# Reading an Interface One Replacement at a Time: A Minibinder on a Plant Protease

Target, a ubiquitin-like protease family domain from Solanum commersonii: MNSKAKNAMKSRLEVNLYKPLDVEKREIFSVFISKKEEERKMYLNGRFNYQDLVSMTDPYFLFECKHVDEISSLMRKRQIWYPKHYDQTDLILDLNFYNTLYDQYNNLREKSLVDGAPPMHEALTSFEMDGDILKYCKGEIPYPYGRKWNGAKRIYTVMNIKNTHFIALKFLMEKGLIQVYDCNIHMCDEPTFLTLIQSILKLWPKLLKQSGMFNHLSEFFLNDAWSYERLKNVPSNNSRATCGPYACVFIDHLLTETDMSCFNDNEVDNFRMKYDVVVLEKELIP
Starting design, a 64-residue minibinder: MEEVFEHFEGRLSEEFFEEFKEIYKNYGNKPEYIIDFLIHKLRQTDDEEEADNLIELIEYFLEQ

Predicted starting complex, target first:
């Protein structure tokens, strides 16, 4: 066994995502939902009210983008706080990353349809990324806990399909592959999904190249479209209200390299409670 | 940054410096996140000498 493989085996402590909340944590939540004065407070610098937090534990509540983004930000904070448990070559984005690429791609496409304009293929060849999206690579966004992309091996984000369905994306930098973790793959047929992901497939390599941080990658992954695979052996939901929790739990399992095969709707309520307590405390514990 | 590592060598554990170097590599342009990591370590220690060294390091980054 070479020393590099041996060192890799020693570098990460195990995480149990299914560890029940201890009594103290459950009591914090119970006190929170019972106190009338909490109903009038604003939380997280005015971004969440009481109902935003209480609703997270409702099994029929659809997570909003702010819930997913707050959980993602706590995952970034957890990575900083617990480097023994979390690989520092993992990088976690926010929901706005996809939305920004989608908007830029569609804007370019609309311009290419104007009479006399270059066709889309030529427009893409000369396209320069908006400076706002380059802020992701510099670590200026997502806020808080964004970091520079240099050295990233795996990049994660949640994608909101048509504002109705959350899925998790895992970018494998050294393979040029996007893995799609979708708890309900049938909500979006393959032709429709291909249309929606074109923004990433066409702009992502250009972003990597223009960032200047990935010159060590294969030239193909900086110039050619990446590929994707919609994984079929991932946990699937039965309740349409659960895609937000599922997307967050997928990323949690991927960051901890734990087996997700047993996750199901019966476990979702425990993770809803966990994520709600974590948001209240601004602390995600390994 | 080499000066910070040399100043604290032997005063803080090698395990700490392995973690700190990784965090600094990724967040060195963001002193506020380095400070957040250091405060987290400070909360977890019951060793007074380690706490004093962590406070000194936090003060360094507050001036950056």
């Amino acid at each position: 066994m070479n020393s590099k493989a041996k060192n890799a085996m020693k570098s990460r402590l195990e995480v149990n995502l299914y560890k029940p909340l201890d009594v103290e944590k459950r009591e914090i939540f119970s006190v929170f939902i019972s106190k009338k004065e909490e109903e009038r407070k604003m939380y997280l610098n005015g971004r969440f009210n009481y109902q935003d937090l209480v609703s997270m534990t409702d099994p029929y509540f659809l997570f909003e983008c702010k819930h997913v983004d707050e959980i993602s930000s706590l995952m970034r904070k957890r990575q900083i706080w617990y480097p023994k448990h979390y690989d520092q070559t993992d990088l976690i984005l926010d929901l706005n990353f996809y939305n920004t690429l989608y908007d830029q791609y569609n804007n370019l496409r609309e311009k290419s349809l104007v009479d006399g304009a270059p066709p889309m293929h030529e427009a893409l060849t000369s396209f320069e990324m908006d400076g706002d999206i380059l802020k992701y690579c510099k670590g200026e966004i997502p806020y808080p806990y964004g970091r520079k992309w240099n050295g990233a091996k795996r990049i994660y984000t949640v994608m909101n399909i048509k504002n109705t369905h959350f899925i998790a994306l895992k970018f494998l930098m050294e393979k040029g592959l996007i893995q799609v973790y979708d708890c309900n793959i049938h909500m979006c047929d393959e032709p429709t999904f291909l249309t929606l992901i074109q923004s990433i497939l066409k702009l992502w390599p250009k972003l990597l190249k223009q960032s200047g941080m990935f010159n060590h990658l294969s030239e193909f992954f900086l110039n050619d479209a990446w590929s994707y695979e919609r994984l079929k052996n991932v946990p699937s939901n039965n309740s349409r209200a659960t895609c937000g929790p599922y997307a967050c739990v997928f990323i949690d399992h991927l960051l901890t390299e734990t087996d997700m095969s047993c996750f199901n709707d019966n476990e979702v309520d425990n993770f809803r409670m966990k994520y709600d307590v974590v948001v209240l405390e601004k602390e995600l514990i390994p | 940054m080499e000066e910070v590592f040399e100043h604290f060598e032997g005063r803080l554990s090698e395990e700490f410096f392995e973690e700190f170097k990784e965090i600094y590599k990724n967040y060195g342009n963001k002193p506020e996140y380095i400070i957040d990591f250091l405060i987290h370590k400070l909360r977890q220690t019951d060793d007074e000498e380690e706490a004093d060294n962590l406070i000194e390091l936090i003060e360094y980054f507050l001036e950056q």

Every structure and every binding outcome here is computed, not measured, so whether any of these designs really binds is unknown.

## The site and the binder

The target offers a mixed surface. Ile80 and Trp81 end a helix, and the loops around them supply Pro83, Lys84, Gln88, Tyr145 and Arg147. The binder covers this surface with two helices and the loop between them. On helix 2, Glu15 and Glu19 form salt bridges with Lys84, Ile23 packs on Ile80 and Pro83, and Asn26 hydrogen-bonds to Arg147. On helix 3, Tyr33, Asp36, Phe37 and His40 face Ile80, Trp81 and Tyr145.

Each candidate changes one or two binder residues in the template, the best design so far. A candidate that ranks higher becomes the new template; otherwise the template stays. Try to guess each answer before reading on.

## Helix 3, facing Trp81 and Tyr145

What happens if the histidine at position 40 becomes a phenylalanine, H40F? Predicted binding is reduced, and the template stays. His40 packs on Trp81 and Tyr82 of the target, and its side chain hydrogen-bonds to the backbone of Trp81. Phenylalanine keeps an aromatic ring but cannot make that hydrogen bond, which may be the cost. The candidate's predicted pose is too uncertain to show its contacts.

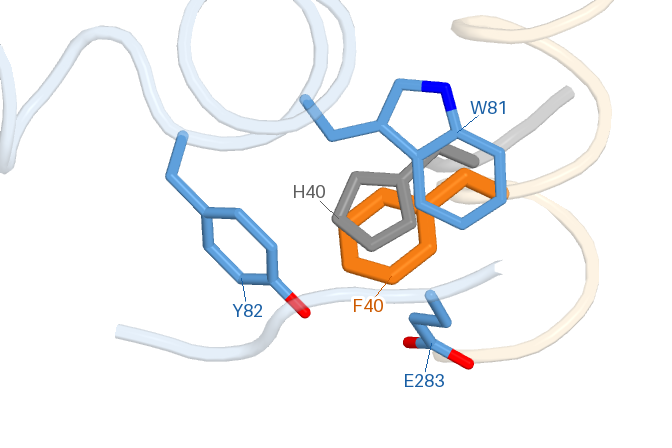
Close-up of H40F with target residues Trp81, Tyr82 and Glu283; the old side chain is gray, the new one orange and the target's residues blue. The close-ups each come from a single predicted structure, whose polar contacts are dashed; the discussion ignores those that don't recur across predictions.

Can helix 3 accept a smaller ring and lose a positive charge at once, in Y33H + R43S? This candidate is inferior by the score, so the template is kept. In the template, Tyr33 packs on Ile80 and Tyr145 and hydrogen-bonds to the backbone of Tyr145, while Arg43 forms a salt bridge with Glu283. Serine has no charge to offer Glu283, a likely part of the loss, but the two replacements are not separated here. No reliable contacts are available for either new residue.

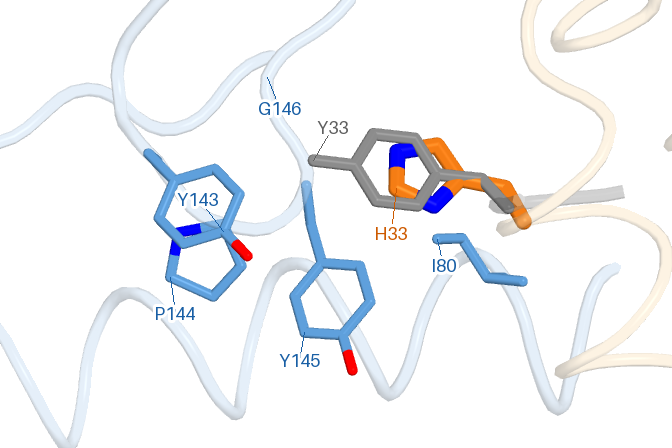
Close-up of Y33H with target residues Ile80, Tyr143, Pro144, Tyr145 and Gly146.

## Across helices 2 and 3

How does the template respond to I23T + Y33F, one replacement on each helix? It ranks far lower in the computed comparison and is set aside. Ile23 packs on the target's Ile80 and Pro83, a greasy patch that suits a greasy side chain. Threonine is more polar, and phenylalanine lacks the hydroxyl that lets Tyr33 hydrogen-bond to the backbone of Tyr145. Either change could hurt, and without a dependable pose the two cannot be weighed.

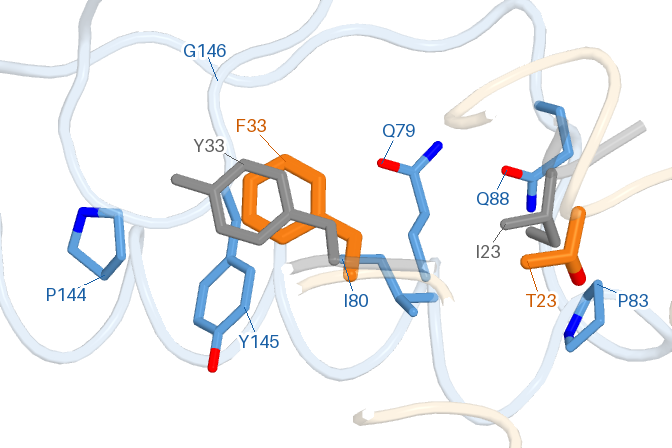
Close-up of Y33F and I23T with target residues Gln79, Ile80, Pro83, Gln88, Pro144, Tyr145 and Gly146.

Next, helix 2 alone: what does E22G + N26Q do? Predicted binding is greatly reduced, and the template is unchanged. Glu22 packs on Gln88, and Asn26 packs on and hydrogen-bonds to Arg147. Glycine has no side chain with which to cover Gln88, which plausibly contributes. Glutamine is chemically close to asparagine, so its share is unclear, and the model gives no trustworthy view of its contacts.

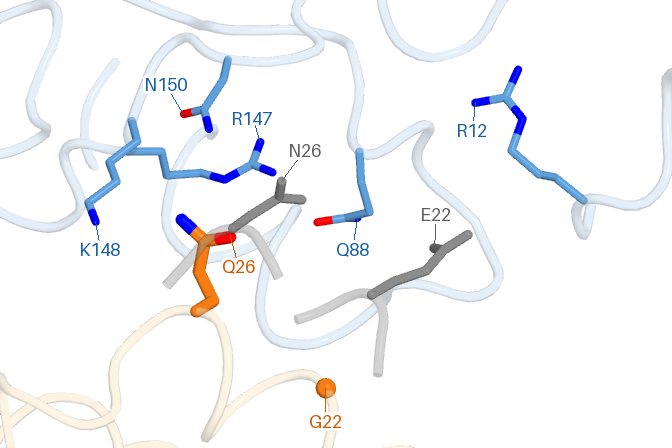
Close-up of N26Q and E22G with target residues Arg12, Gln88, Arg147, Lys148 and Asn150.

Would position 40 do better with a flexible, greasy side chain, alongside a change one turn further on, in H40M + Q44V? The candidate is far inferior by the score and goes no further. Methionine, like phenylalanine before it, cannot replace the side-chain hydrogen bond from His40 to the backbone of Trp81, a plausible reason for the drop. Gln44 makes only slight contact with Tyr82, so little can be said about valine there. The new contacts cannot be read with confidence.

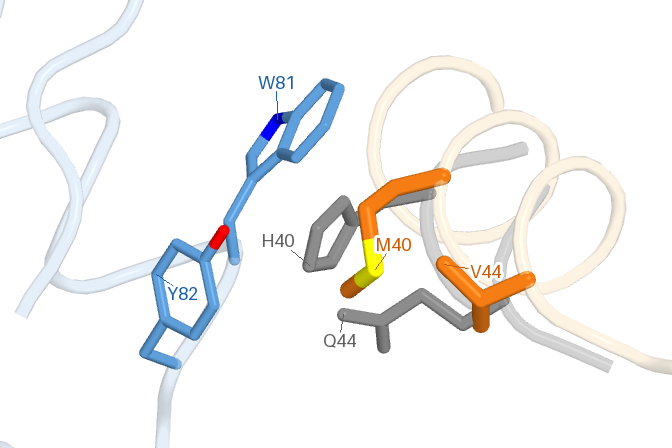
Close-up of H40M and Q44V with target residues Trp81 and Tyr82.

Is the negative charge at position 19 dispensable, as E19L asks? Predicted binding falls steeply, and the template keeps its glutamate. Glu19 packs on Pro83 and Lys84 and forms a salt bridge with Lys84. Leucine could still offer bulk to the proline but has no charge for the lysine, which is the likely problem. This replacement stands alone, so the result belongs to position 19, even though the candidate's own pose is unclear.

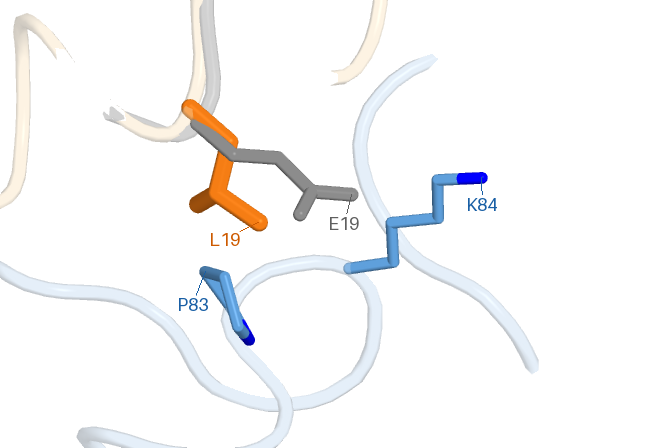
Close-up of E19L, laid onto the earlier design's pose, with target residues Pro83 and Lys84.

## The loop between the helices

What does the loop gain or lose when an asparagine becomes an aspartate, N29D? Predicted binding is improved, and this candidate becomes the template. The listed contacts hardly change: both Asn29 and Asp29 make only slight contact with the target's Lys138 and Lys148. What changes is charge, and a negative side chain near two lysines is a reasonable explanation for the gain.

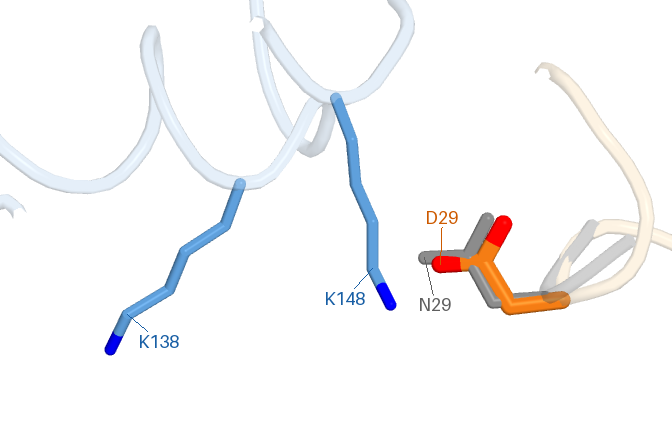
Close-up of N29D with target residues Lys138 and Lys148.

With Asp29 now in the template, what follows from D29L + F37W? The result is a much lower predicted rank, and Asp29 and Phe37 both remain. Leucine removes the new negative charge beside Lys138 and Lys148. On helix 3, Phe37 packs on Ile80 and Pro83, and the larger tryptophan may not fit there as well. The pair leaves the blame undivided, and no solid pose exists to settle it.

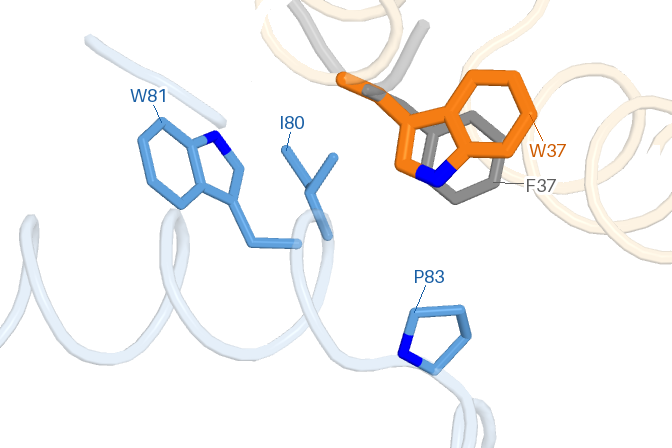
Close-up of F37W with target residues Ile80, Trp81 and Pro83.

And if the charge at position 29 is reversed, by D29K alone? Predicted binding is far worse than the template's, so the aspartate stays. Lysine puts a positive charge near Lys138 and Lys148, where like charges should repel. That fits the outcome, although the model does not resolve where the new side chain goes.

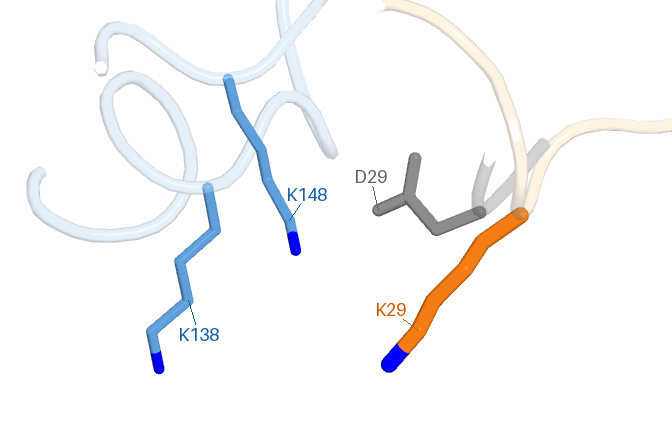
Close-up of D29K with target residues Lys138 and Lys148.

## Helix 2, from Ile80 to Arg147

Can a slightly smaller greasy residue pair with a histidine, in I23V + Y33H? This candidate ranks far below the template, which carries on. Here the contacts can be compared. Val23 still packs on Ile80 but no longer on Pro83. His33 keeps the hydrogen bond to the backbone of Tyr145 but packs on Pro144 and Tyr145 instead of Ile80 and Tyr145. Nearby, Phe37 trades Ile80 for Trp81, and Asp36 loses its hydrogen bond to Trp81. Weaker cover of Ile80 may explain the drop, though neither replacement can be singled out.

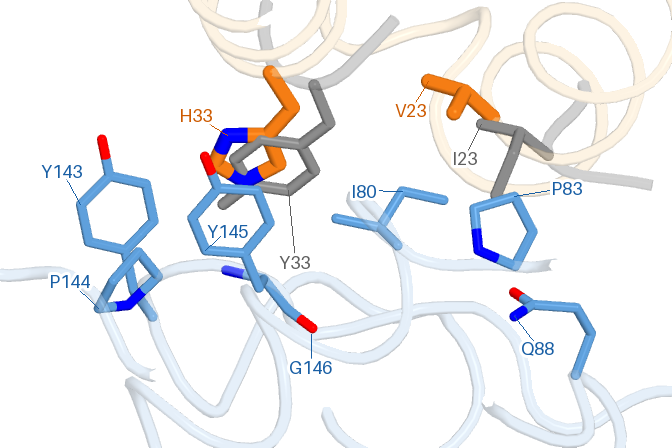
Close-up of Y33H and I23V with target residues Ile80, Pro83, Gln88, Tyr143, Pro144, Tyr145 and Gly146.

What if both position 23 and position 29 become tyrosine, I23Y + D29Y? Predicted binding is strongly reduced, and neither tyrosine is kept. Position 23 trades a compact greasy side chain for a large ring with a hydroxyl, while position 29 again loses its negative charge near the lysines. The loss of charge is a likely contributor, but the two effects are tangled and the pose is not reliable enough to separate them.

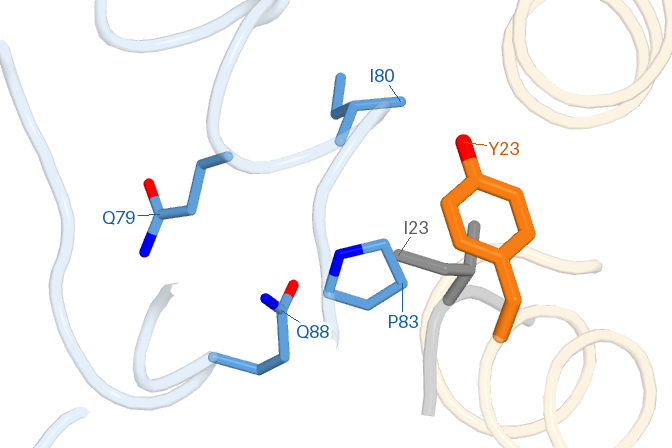
Close-up of I23Y with target residues Gln79, Ile80, Pro83 and Gln88.

Does I23T + Y33F, tried earlier, fare differently now that Asp29 is in place? It does not: the candidate is again far inferior by the score, and the template holds. Ile23 still packs on Ile80 and Pro83, and Tyr33 still hydrogen-bonds to the backbone of Tyr145. The same loss of greasy surface and hydroxyl remains the plausible reason, again without contacts to confirm it.

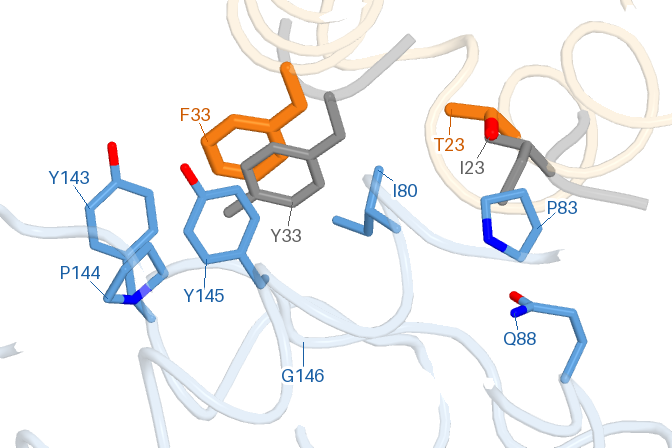
Close-up of Y33F and I23T with target residues Ile80, Pro83, Gln88, Tyr143, Pro144, Tyr145 and Gly146.

Now valine returns at position 23 with a large aromatic neighbor: what does I23V + N26W do? Predicted binding is greatly improved, and the pair enters the template. Asn26 had packed on Arg147 and hydrogen-bonded to it and to the backbone of Gln88. Trp26 gives up those hydrogen bonds but packs on Gln88, Thr89, Arg147 and Gly151. Val23 packs on Pro83 and no longer on Ile80. Elsewhere, Glu22 gains packing on Pro83, Tyr27 a hydrogen bond to Gln88, and Phe37 packing on Trp81. The broad aromatic surface of tryptophan probably helps, but the replacements arrive together and the credit stays shared.

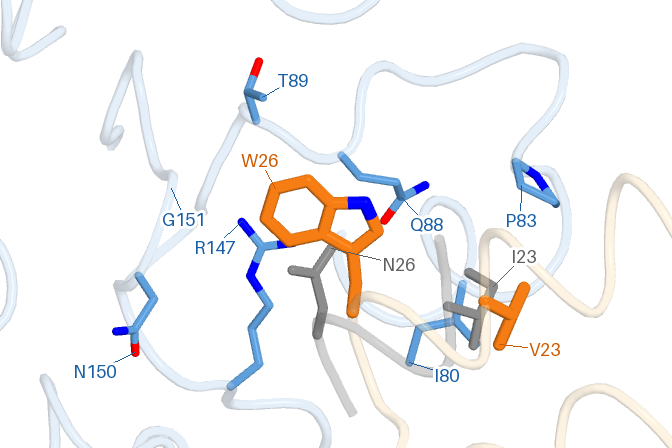
Close-up of N26W and I23V with target residues Ile80, Pro83, Gln88, Thr89, Arg147, Asn150 and Gly151.

## The acidic side of helix 2

Does the length of the acid at position 15 matter, as E15D tests? Predicted binding is essentially unchanged, so the template stays. Glu15 packs on Lys84 and forms a salt bridge with it; Asp15 loses the packing but keeps the salt bridge. Retaining the charge probably accounts for the even result.

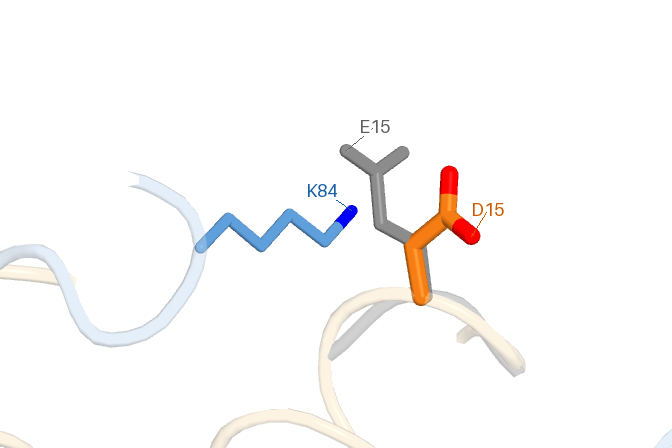
Close-up of E15D with target residue Lys84.

Is the same shortening tolerated two turns along, in E22D? This candidate ranks lower by prediction, and Glu22 is retained. Glu22 packs on Pro83 and Gln88, whereas Asp22 only grazes them. The charge is the same, so the shorter reach is the likely reason.

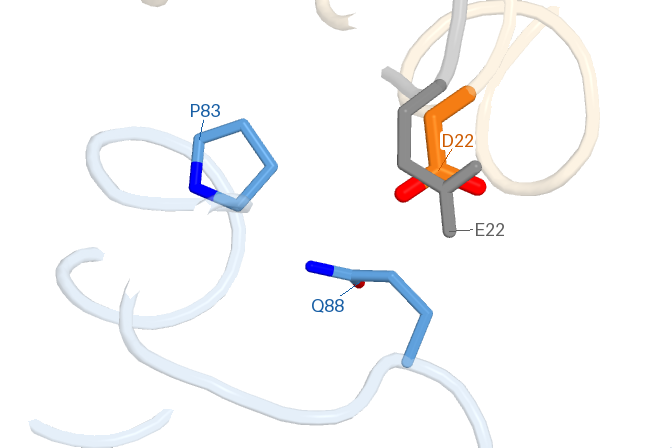
Close-up of E22D with target residues Pro83 and Gln88.

What if two acids are shortened together, in E15D + E18D? The score places this candidate about level with the template, which is not replaced. Asp15 again keeps its salt bridge with Lys84 while losing the packing. Position 18 makes only slight contact with Lys84 before and after, which fits the lack of effect.

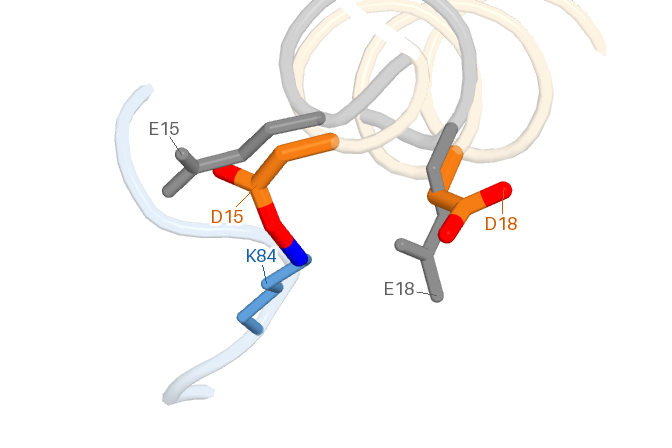
Close-up of E15D and E18D with target residue Lys84.

The best design overall is therefore the template carrying N29D + I23V + N26W, with predicted binding far superior to that of the starting design. In its final model, Asp29 forms a salt bridge with the target's Lys148.

Final design: MEEVFEHFEGRLSEEFFEEFKEVYKWYGDKPEYIIDFLIHKLRQTDDEEEADNLIELIEYFLEQ

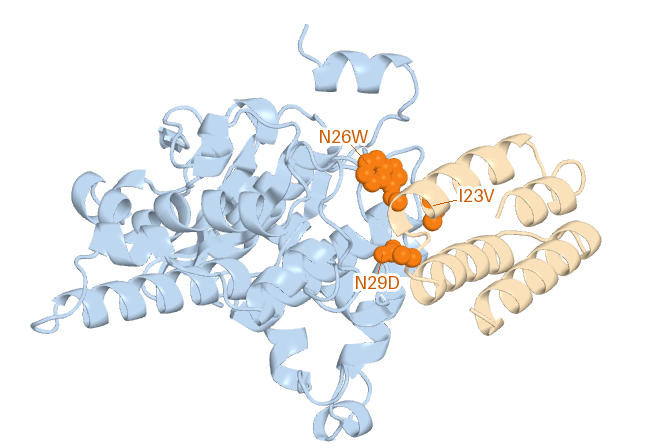
The whole final complex, with the target pale blue, the binder pale orange and the side chains that differ from the start shown as orange spheres.

## What this target wants from a binder

The predictions favor negative charge opposite the target's lysines. Glu19 meets Lys84, and leucine there is costly. At position 15, either acid serves. At position 29, aspartate near Lys138 and Lys148 outranks asparagine and lysine in single replacements; leucine and tyrosine also fail there, though each arrives with a second change.

Along helix 2, the predictions favor a compact greasy residue at position 23, against Pro83 and Ile80. Valine appears in both a poor pair and the best one, so its own effect is open, while threonine and tyrosine appear only in poor pairs. Position 26 seems to suit a broad aromatic side chain over Gln88, Thr89, Arg147 and Gly151, with the caution that tryptophan is tested only beside valine. Position 22 favors the reach of glutamate over aspartate.

On helix 3, the safest reading is to keep Tyr33, Phe37 and His40. Tyr33 combines an aromatic ring with a hydrogen bond to the backbone of Tyr145, and its histidine and phenylalanine replacements do poorly, always in company. Phe37 covers Ile80, Trp81 and Pro83, and tryptophan there is tried only in a losing pair. His40 packs on Trp81 and Tyr82, and phenylalanine alone is predicted to be worse. What to avoid, then, is positive or greasy side chains facing the lysines, and lost side-chain reach beside Pro83 and Gln88.